Student: An exposed leucine on a target helix sits among loops from both antibody chains. The target is a polymerase beta nucleotidyltransferase domain-containing protein from Bacteroidota.

Target sequence: MVIKENYCRAEEIGLSNEDLNKIRLVFTSFSKIEQVLLYGSRAKGSAKTYSDIDITLIGDYLDLNTKYNLDLALDDLYLPYTFDISIFSNIDNPDLLSHIERMGKLLYTI

Starting antibody Fv, VH and VL: VH: QVQLQESGPGLVKPSQTLSLTCSFSGFSHTSVLQREGWIRQPSGKGLEWLAHIFGDGDKAYNPSLKSRLTISKDTSKNQVSLKITSVTAADTAVYFCARIVIVSADENSWGQGTLVTVSS VL: DIQMTQSTSSLSASVGDRVTITCRASQSIFNALNWYQQKPGKAVKLLIYWASKLQSGVPSRFSGSGSGTDYTLTISSLQQEDFATYFCQQLYSTQWTFGQGTKLEIK

Folding the sequences together gives this model.
């Protein structure tokens, strides 16, 4: 389990505070989500304005239904971003796991 | 604009089950961000959240009252109902239903409230 | 759960006064905060959402501010129809909680 202690700031990941607050509020509605880590270009600081938001979900009881309902909820924000959502325990690509460990940024924790 | 109307018994005797219904009218989209539920206000006191149903059908209850509360939704009638078992005088209050989409102001609607008195 | 505190239960003011009502959360709520107005025998009315955004149809004399744990509602020039009780609500957790209310009375 990857544990990050400090929330990232919106400017670090190329989002407004308003957008990040909306995104974070959605996660609070899903009790099975224990942590959400951001990765990819936004975590590396190389994102363009509308780059994808790459996130991975951490939690012992996450399932595909939680992932799909989260995707619908994020879509209902009507933000100009595409979310790429994964469940961390389902990732088996060692390069991706290394990237998340090194560069992952905390968006949400219970 | 969604309109909400509470319906309730007015008077309930102690130890009985209080049943409330909220009817929704007007155009409404289902959203996984919506919360439809109940808040109460005892006379001269503040607002107390009781329960709500999420857009995906999940439910949340006030932990201090959870053992006595049941919330349900009849989608075909566009109604949300609340039951409170084993009522006492402490359950005397005005009961409001509300529909809130947590990121949208246009989707924050409350009913007018219905008084329920628990008395012998 | 997240506790919401309005330290002032009652406030006396005159028409034309500037009024400030405060609300404090027991932890950060990331601006997931609404302000409501309630008059006796009337429905609850949303004034401010996302801590600072004015609801459609609400007079511009109402404004909200704050972040983290500390939030305020301001009425810049009090009108006769503004005498009511004002509540804050946090929406960050699924267990919604309200401040105790601040009753605004005619001085």
């Amino acid at each position: 389990m990857v544990i990050k202690e400090n929330y990232c700031r919106a400017e670090e990941i190329g989002l407004s505070n308003e957008d990040l607050n909306k995104i974070r509020l959605v996660f609070t509605s899903f009790s099975k989500i224990e942590q959400v880590l951001l990765y990819g270009s936004r975590a590396k600081g190389s994102a363009k304005t509308y780059s994808d938001i790459d996130i991975t979900l951490i939690g012992d009881y996450l399932d595909l239904n939680t992932k799909y309902n989260l995707d619908l909820a994020l879509d209902d924000l009507y933000l100009p971003y595409t979310f790429d959502i994964s469940i961390f325990s389902n990732i088996d690509n060692p390069d991706l796991l290394s990237h998340i460990e090194r560069m992952g940024k905390l968006l949400y924790t219970i | 604009q969604v309109q909400l109307q509470e319906s309730g018994p007015g008077l309930v005797k102690p130890s009985q089950t209080l049943s409330l219904t909220c009817s929704f009218s007007g155009f409404s989209h289902t959203s996984v961000l919506q919360r439809e539920g109940w808040i109460r206000q005892p006379s001269g006191k503040g607002l107390e959240w009781l329960a709500h149903i999420f857009g995906d059908g999940d439910k949340a209850y006030n932990p201090s009252l959870k053992s006595r509360l049941t919330i349900s939704k009849d989608t075909s009638k566009n109604q949300v109902s609340l039951k409170i078992t084993s009522v006492t005088a402490a359950d005397t209050a005005v009961y409001f239903c509300a529909r809130i989409v947590i990121v949208s102001a246009d989707e924050n609607s409350w009913g007018q409230g219905t008084l329920v008195t628990v008395s012998s | 759960d997240i506790q919401m505190t309005q330290s002032t239960s009652s406030l006396s003011a005159s028409v034309g006064d500037r009024v400030t009502i405060t609300c404090r959360a027991s932890q950060s709520i990331f601006n997931a905060l609404n302000w409501y107005q309630q008059k006796p025998g009337k429905a609850v009315k949303l004034l401010i959402y996302w801590a600072s955004k004015l609801q459609s149809g609400v007079p511009s004399r109402f404004s909200g501010s704050g972040s983290g744990t500390d939030y305020t509602l301001t009425i810049s020039s009090l009108q006769q129809e503004d005498f009511a009780t004002y509540f804050c609500q946090q929406l960050y957790s699924t267990q919604w909680t309200f401040g105790q209310g601040t009753k605004l009375e005619i001085k």

How does the antibody meet that leucine?

Tutor: That is target Leu25, numbering each chain sequentially rather than by an antibody scheme. VH Ile102, VL Ala32 and VL Trp50 pack around it. Nearby, VH Arg35 hydrogen-bonds to target Ser29, and VL Lys53 forms a salt bridge with target Glu18. All structures and binding outcomes here are computed, and none has been measured.

Student: What happens with VH His29Ser + VH Ala60Ser + VL Phe30Tyr?

Tutor: Predicted affinity is far lower. Neither original VH residue has a steady target contact, whereas VL Phe30, in CDR-L1, lies against target Tyr7 and Arg24 and bonds through its backbone to target Asn21. The mutant cannot be placed reliably on the target, and this result alone cannot single out a swap.

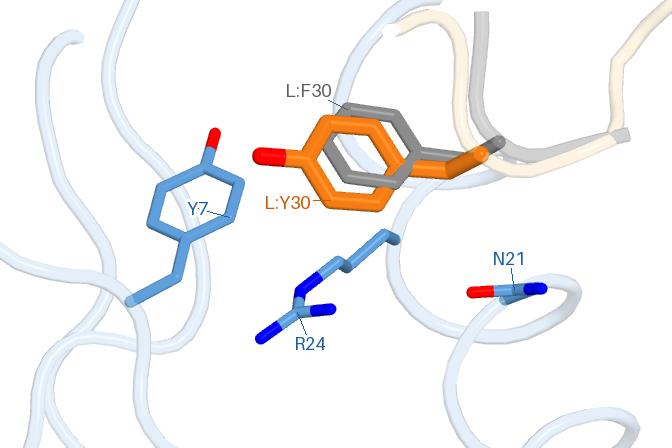
VL Phe30Tyr is shown near target Tyr7, Asn21 and Arg24, with the old side chain gray, the new one orange and target residues blue. Throughout, dashed lines are the polar contacts of just the one model drawn; the text counts only contacts that most of the models share.

Student: And VH Phe54Tyr, in CDR-H2?

Tutor: The calculation strongly disfavors it. The phenylalanine only grazes target Ser29, yet adding a hydroxyl leaves no dependable binding pose. So faint a contact does not explain so large a loss.

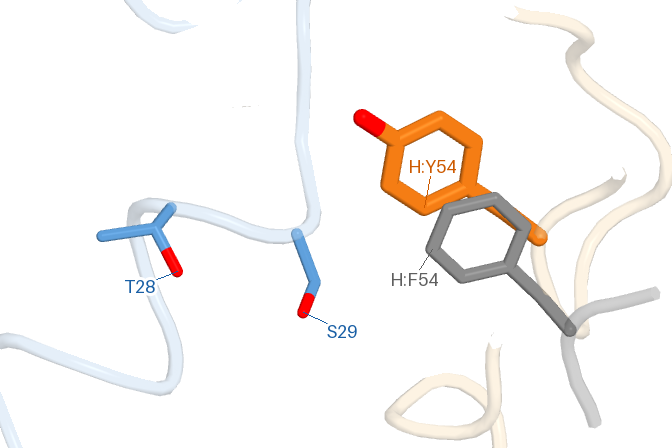
VH Phe54Tyr is shown beside target Thr28 and Ser29.

Student: What about VL Tyr92Leu, in CDR-L3?

Tutor: It is computed to be very unfavorable. Tyrosine rests on target Thr28 and makes a backbone hydrogen bond to it, while the leucine mutant's placement is uncertain. A branched side chain may be a poor substitute for a broad, flat ring here.

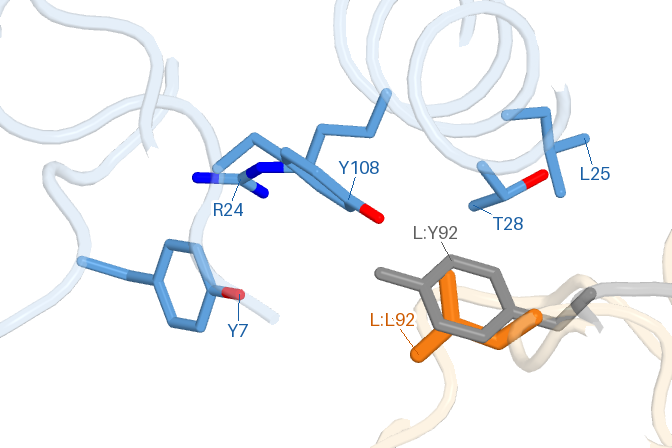
VL Tyr92Leu appears with target Tyr7, Arg24, Leu25, Thr28 and Tyr108.

Student: How does VL Phe30Tyr fare alone?

Tutor: Predicted affinity is far lower, again without a reliable pose, so this swap suffices for a large loss without its VH companions. Perhaps the spot against target Tyr7 and Arg24 cannot accommodate a hydroxyl, which needs both room and a polar partner.

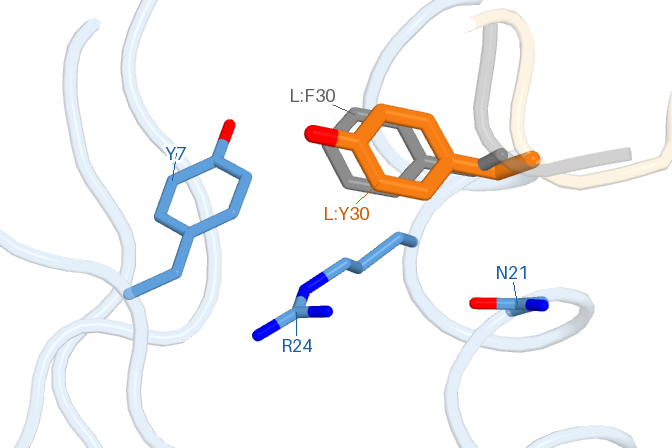
VL Phe30Tyr appears with target Tyr7, Asn21 and Arg24.

Student: What does its neighbor VL Asn31Asp do?

Tutor: Predicted affinity is higher, and this mutant replaces the start as the working design. Asparagine only brushes target Asn21, but aspartate hydrogen-bonds to it. A carboxylate is a strong acceptor for an amide's hydrogens, which plausibly accounts for the gain.

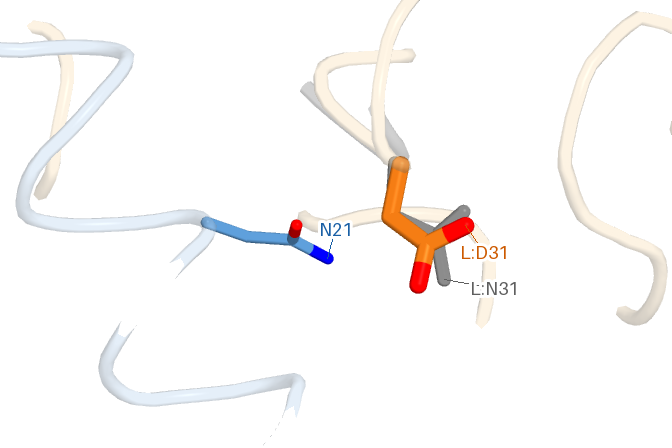
VL Asn31Asp is shown beside target Asn21.

Student: And VH Phe54Tyr on this background?

Tutor: It is disfavored by the calculation. Both rings now pack against target Ser29, and the mutant even adds packing between VL Phe30 and target Asn21. The contacts leave the loss unexplained.

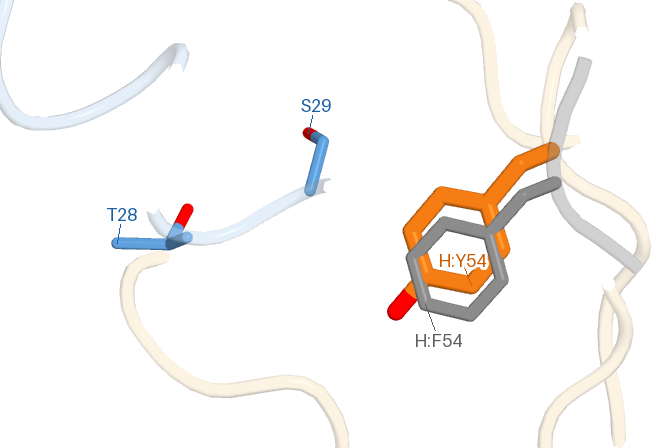
Target Thr28 and Ser29 are drawn with VH Phe54Tyr.

Student: What comes of VH Val32Met + VL Tyr92Trp + VL Thr94Ser?

Tutor: Predicted affinity is about the same, so the working design stays. Methionine lies against target Ala73 as valine does, and serine, like threonine, scarcely reaches target Thr28. Tryptophan gives up the tyrosine's hydrogen bond to target Tyr7, keeps its contacts with target Thr28 and Tyr108, and spreads onto target Arg24 and Leu25. Another large aromatic seems acceptable at VL 92, at least in this company.

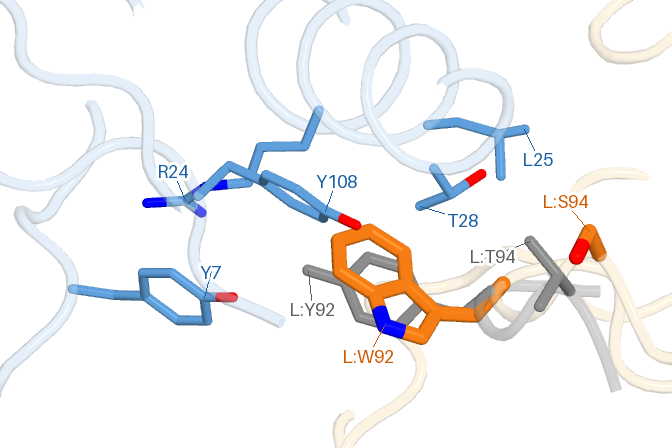
VL Tyr92Trp + VL Thr94Ser appears with target Tyr7, Arg24, Leu25, Thr28 and Tyr108.

Student: How about VL Thr94Arg?

Tutor: The calculation favors it, and it joins the working design. Where threonine hardly meets target Thr28, arginine hydrogen-bonds to the backbone of target Ser29 and packs against target Ser31. Its length probably matters, carrying hydrogen-bond donors to the end of the helix, where backbone carbonyls are often available.

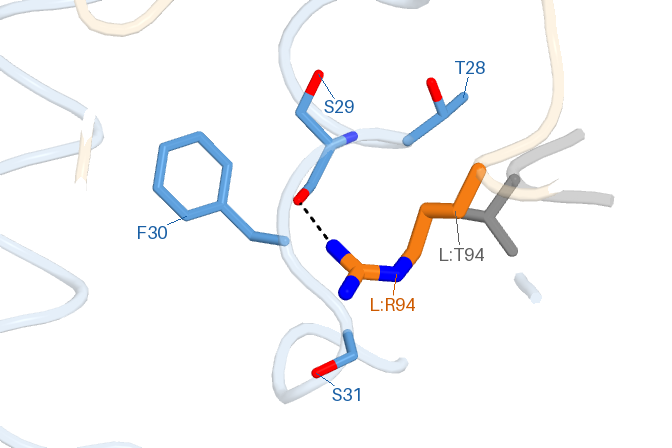
VL Thr94Arg is shown with target Thr28, Ser29, Phe30 and Ser31.

Student: What does VH Ala105Leu do in CDR-H3?

Tutor: It is computed to be roughly neutral and is not kept. Neither side chain makes a lasting contact with the target, so the extra hydrophobic surface apparently has nothing there to cover.

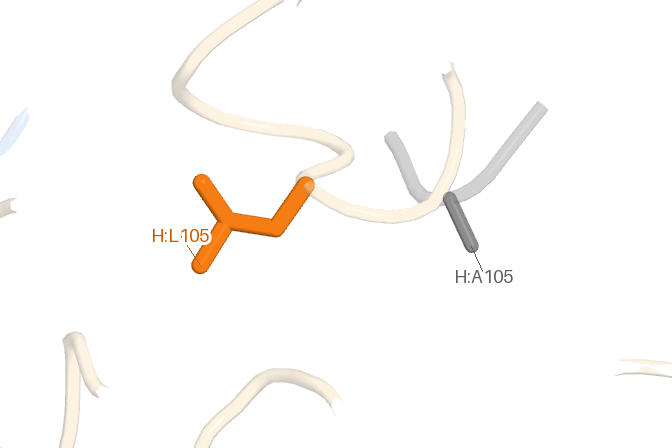
VH Ala105Leu is shown with the old binder overlaid on the new pose and no target residue close enough to draw.

Student: And VL Lys53Ser + VL Tyr92Phe + VL Arg94Gln?

Tutor: That combination is computed to be unfavorable. Serine loses the salt bridge to target Glu18. Phenylalanine adds packing against target Tyr7 and Tyr108 but lacks the backbone bond to target Thr28. Glutamine trades the bond to the target Ser29 backbone for bonds to the target Phe30 backbone and target Tyr108.

The VH contacts shift too: Arg35 moves from target Ser29 to Thr28, VH Val32 gains target Asn69, VH Ser31 loses target Asp76, and VH Val103 leaves target Leu77. Removing positive side chains may be costly, but the swaps' effects cannot be separated.

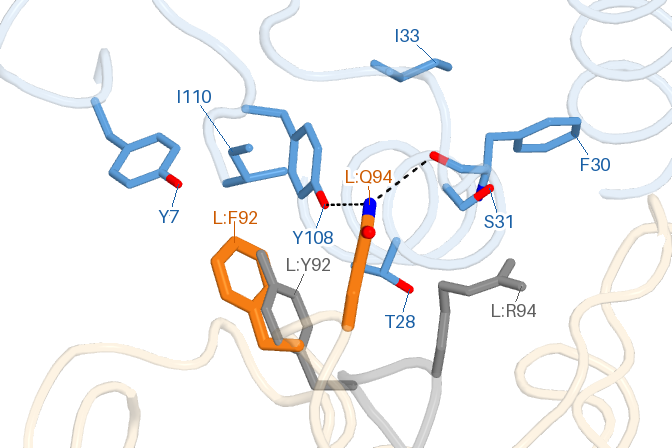
VL Tyr92Phe + VL Arg94Gln appears with target residues including Tyr7, Thr28, Phe30, Ser31 and Tyr108.

Student: What about VH Phe54Tyr with VL Arg94 in place?

Tutor: Predicted affinity is lower. Either ring rests on target Ser29, but with tyrosine, VH Arg35 loses its bond to that serine and VL Ala32 comes off target Leu25. The hydroxyl seems poorly tolerated on every background tried, though no shared contact change explains why.

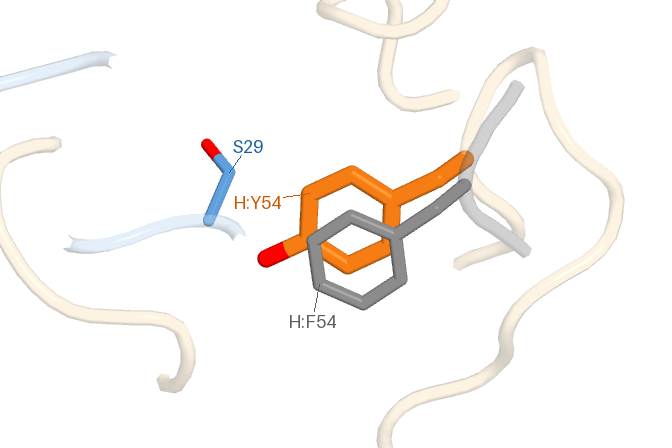
VH Phe54Tyr is drawn next to target Ser29.

Student: How does VH Val32Leu, in CDR-H1, compare?

Tutor: Predicted affinity is essentially unchanged, so valine stays. Leucine keeps the packing against target Leu72 and Ala73 and extends to target Asn69. Reaching more of the target does not automatically improve the prediction.

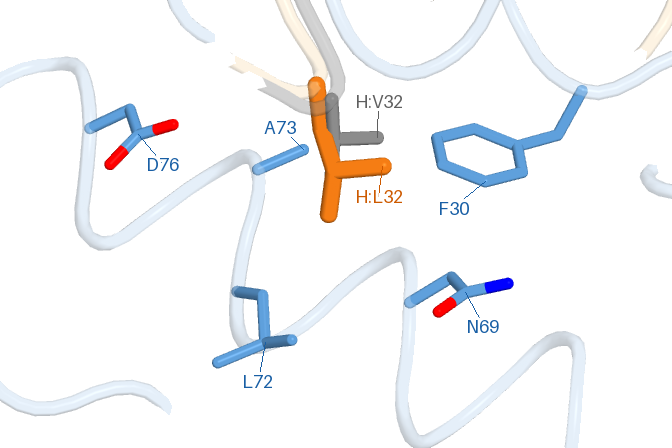
VH Val32Leu appears with target Phe30, Asn69, Leu72, Ala73 and Asp76.

Student: What happens with VH Val32Leu + VH Ala105Leu + VL Tyr92Phe?

Tutor: This mutant is favored by the calculation, and all three swaps enter the working design. VL Phe92 loses the backbone bond to target Thr28 but widens its packing from target Arg24 and Thr28 to include Leu25 and Tyr108. VH Leu32 keeps target Leu72 and exchanges Ala73 for Asn69, while VH Leu105 still has no steady partner. Elsewhere, VH Arg35 gains a bond to target Thr28, and VH Ser31 loses its bond to target Asp76.

Better seating of a nonpolar ring is a tempting explanation, since each VH swap is neutral alone. But VL Tyr92Phe is not tested by itself and also appears in a disfavored mutant, so the credit belongs to the combination.

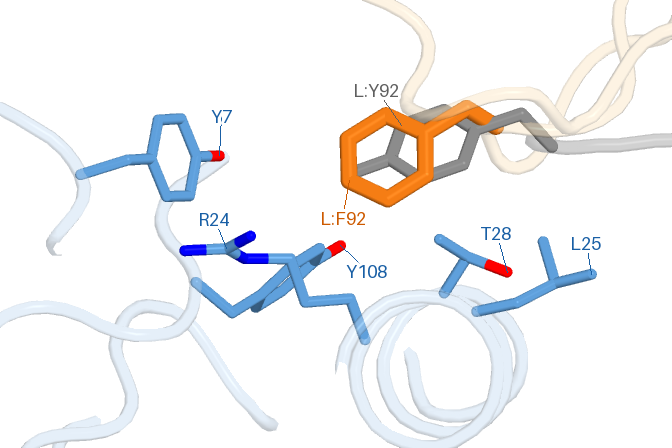
VL Tyr92Phe is shown among target Tyr7, Arg24, Leu25, Thr28 and Tyr108.

Student: And VH Leu33Trp + VH Ile102Trp + VL Phe92Gln?

Tutor: Together they lower predicted affinity. VH Trp33 keeps target Ala73 but leaves Val26 for Leu72 and Asp76. VH Trp102 stays on target Leu25 and adds a hydrogen bond to target Ser29. VL Gln92 merely skims the patch that phenylalanine covers, and VL Ala32 loses target Leu25. The missing ring, the added bulk or both could be responsible.

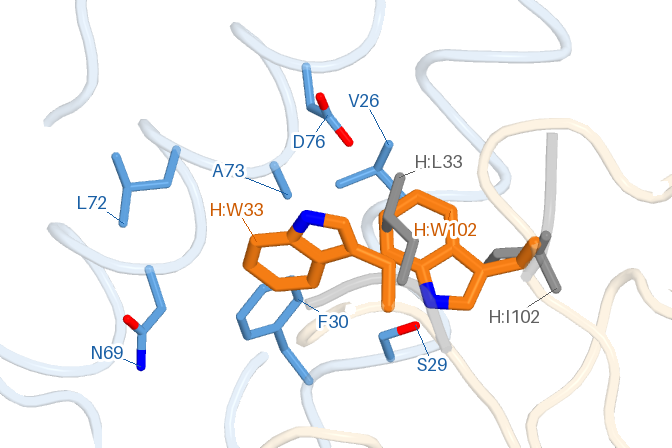
VH Leu33Trp + VH Ile102Trp appears with target residues including Val26, Ser29, Leu72, Ala73 and Asp76.

Student: What does VL Leu91Glu do?

Tutor: The calculation disfavors it. Leucine lightly touches target Leu25 and Thr28, and glutamate only Leu25. VL Ala32 loses its packing on that leucine, although VL Asp31 regains a bond to target Asn21 that the working design now lacks. The likely cost is putting a charge beside a nonpolar patch, where it gives up water without finding a partner.

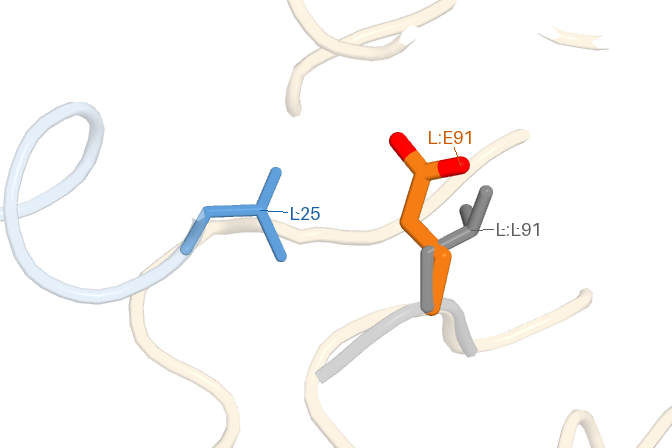
VL Leu91Glu is shown beside target Leu25.

Student: How about VL Arg94Tyr?

Tutor: It is computed to be unfavorable. Arginine here bonds to the backbone of target Thr28 and Ser29 and lies against target Ser31, whereas tyrosine just grazes Thr28. VH Arg35 picks up a bond to the target Thr28 backbone, evidently not enough to compensate. A rigid ring presumably cannot match arginine's flexible reach and donors.

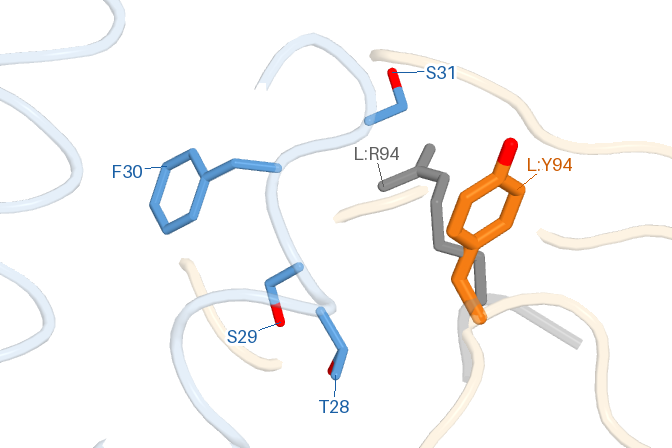
VL Arg94Tyr appears with target Thr28, Ser29, Phe30 and Ser31.

Student: What comes of VL Leu91Phe + VL Phe92Ile + VL Ser93Asn?

Tutor: Predicted affinity is far lower. VL Phe91 packs more fully on target Leu25, but VL Ile92 retains only glancing contact with target Leu25 and Thr28, and VL 93 remains marginal. VL Phe30 also loses target Arg24, and VL Arg94 its bond to the target Ser29 backbone. This echoes VL Tyr92Leu, though the isoleucine's share is not isolated.

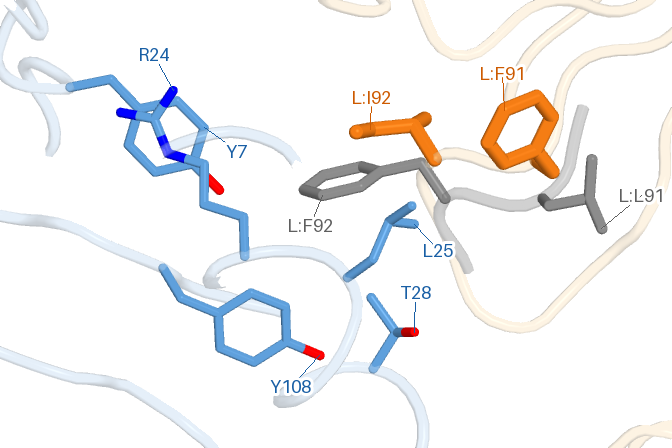
VL Leu91Phe + VL Phe92Ile is shown with target Tyr7, Arg24, Leu25, Thr28 and Tyr108.

Student: And VL Phe92His?

Tutor: That swap is disfavored by the calculation. Phenylalanine's packing across target Arg24, Leu25, Thr28 and Tyr108 shrinks to a light touch on Leu25 and Thr28. Histidine is aromatic, but probably too small and polar for this surface.

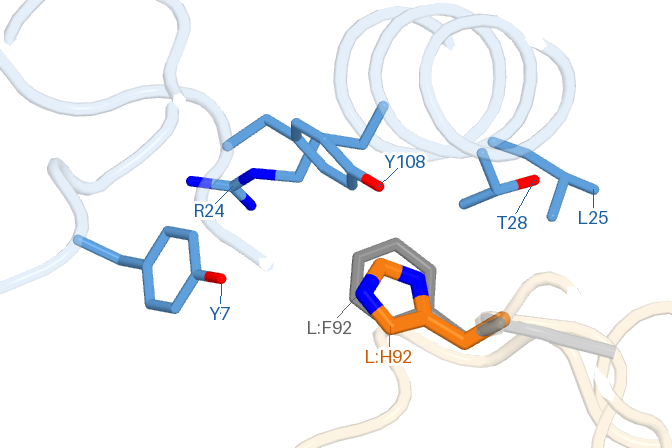
VL Phe92His appears among target Tyr7, Arg24, Leu25, Thr28 and Tyr108.

Student: Which design comes out best overall?

Tutor: The one carrying VH Val32Leu + VH Ala105Leu + VL Asn31Asp + VL Tyr92Phe + VL Thr94Arg. Its predicted affinity is far higher than the start's, and its interface is modelled with confidence.

Final sequence: VH: QVQLQESGPGLVKPSQTLSLTCSFSGFSHTSLLQREGWIRQPSGKGLEWLAHIFGDGDKAYNPSLKSRLTISKDTSKNQVSLKITSVTAADTAVYFCARIVIVSLDENSWGQGTLVTVSS VL: DIQMTQSTSSLSASVGDRVTITCRASQSIFDALNWYQQKPGKAVKLLIYWASKLQSGVPSRFSGSGSGTDYTLTISSLQQEDFATYFCQQLFSRQWTFGQGTKLEIK

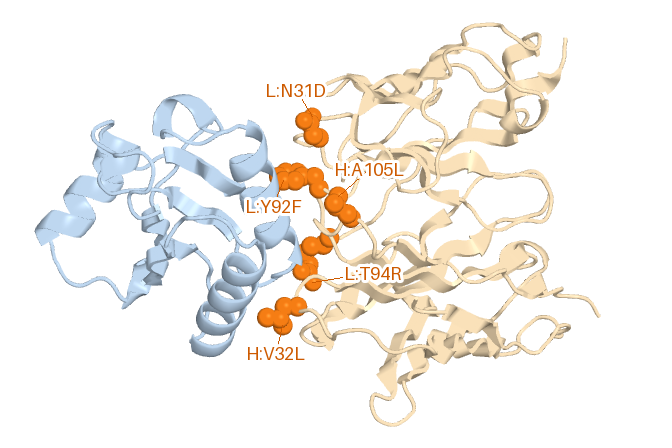
The whole final complex is shown with the target pale blue, the binder pale orange and side chains that differ from the start as orange spheres.

Student: So what does this target want from a binder?

Tutor: The predictions favor a nonpolar collar around target Leu25, formed by VH Ile102 and Val103 with VL Ala32, Trp50 and Phe92. At VL 92 they prefer a broad aromatic: phenylalanine, tyrosine or possibly tryptophan. They also favor keeping phenylalanine at VL 30, against target Tyr7 and Arg24, and at VH 54, against target Ser29. Aliphatic VH Leu32 and Leu33 cover target Val26, Asn69, Leu72 and Ala73, with some latitude at VH 32.

Around that core, they favor arginine at VL 94 to reach the backbone of target Thr28 and Ser29, and aspartate at VL 31, although its bond to target Asn21 is absent from the final model. That model also pairs VH Arg35 with target Thr28 and Ser29, VH Asp58 with target Ser31, and VL Lys53 with target Glu18, despite the like charge of nearby target Lys22.

The predictions argue against tyrosine at VL 30, VL 94 or VH 54, glutamate at VL 91, and branched aliphatic or smaller polar side chains at VL 92.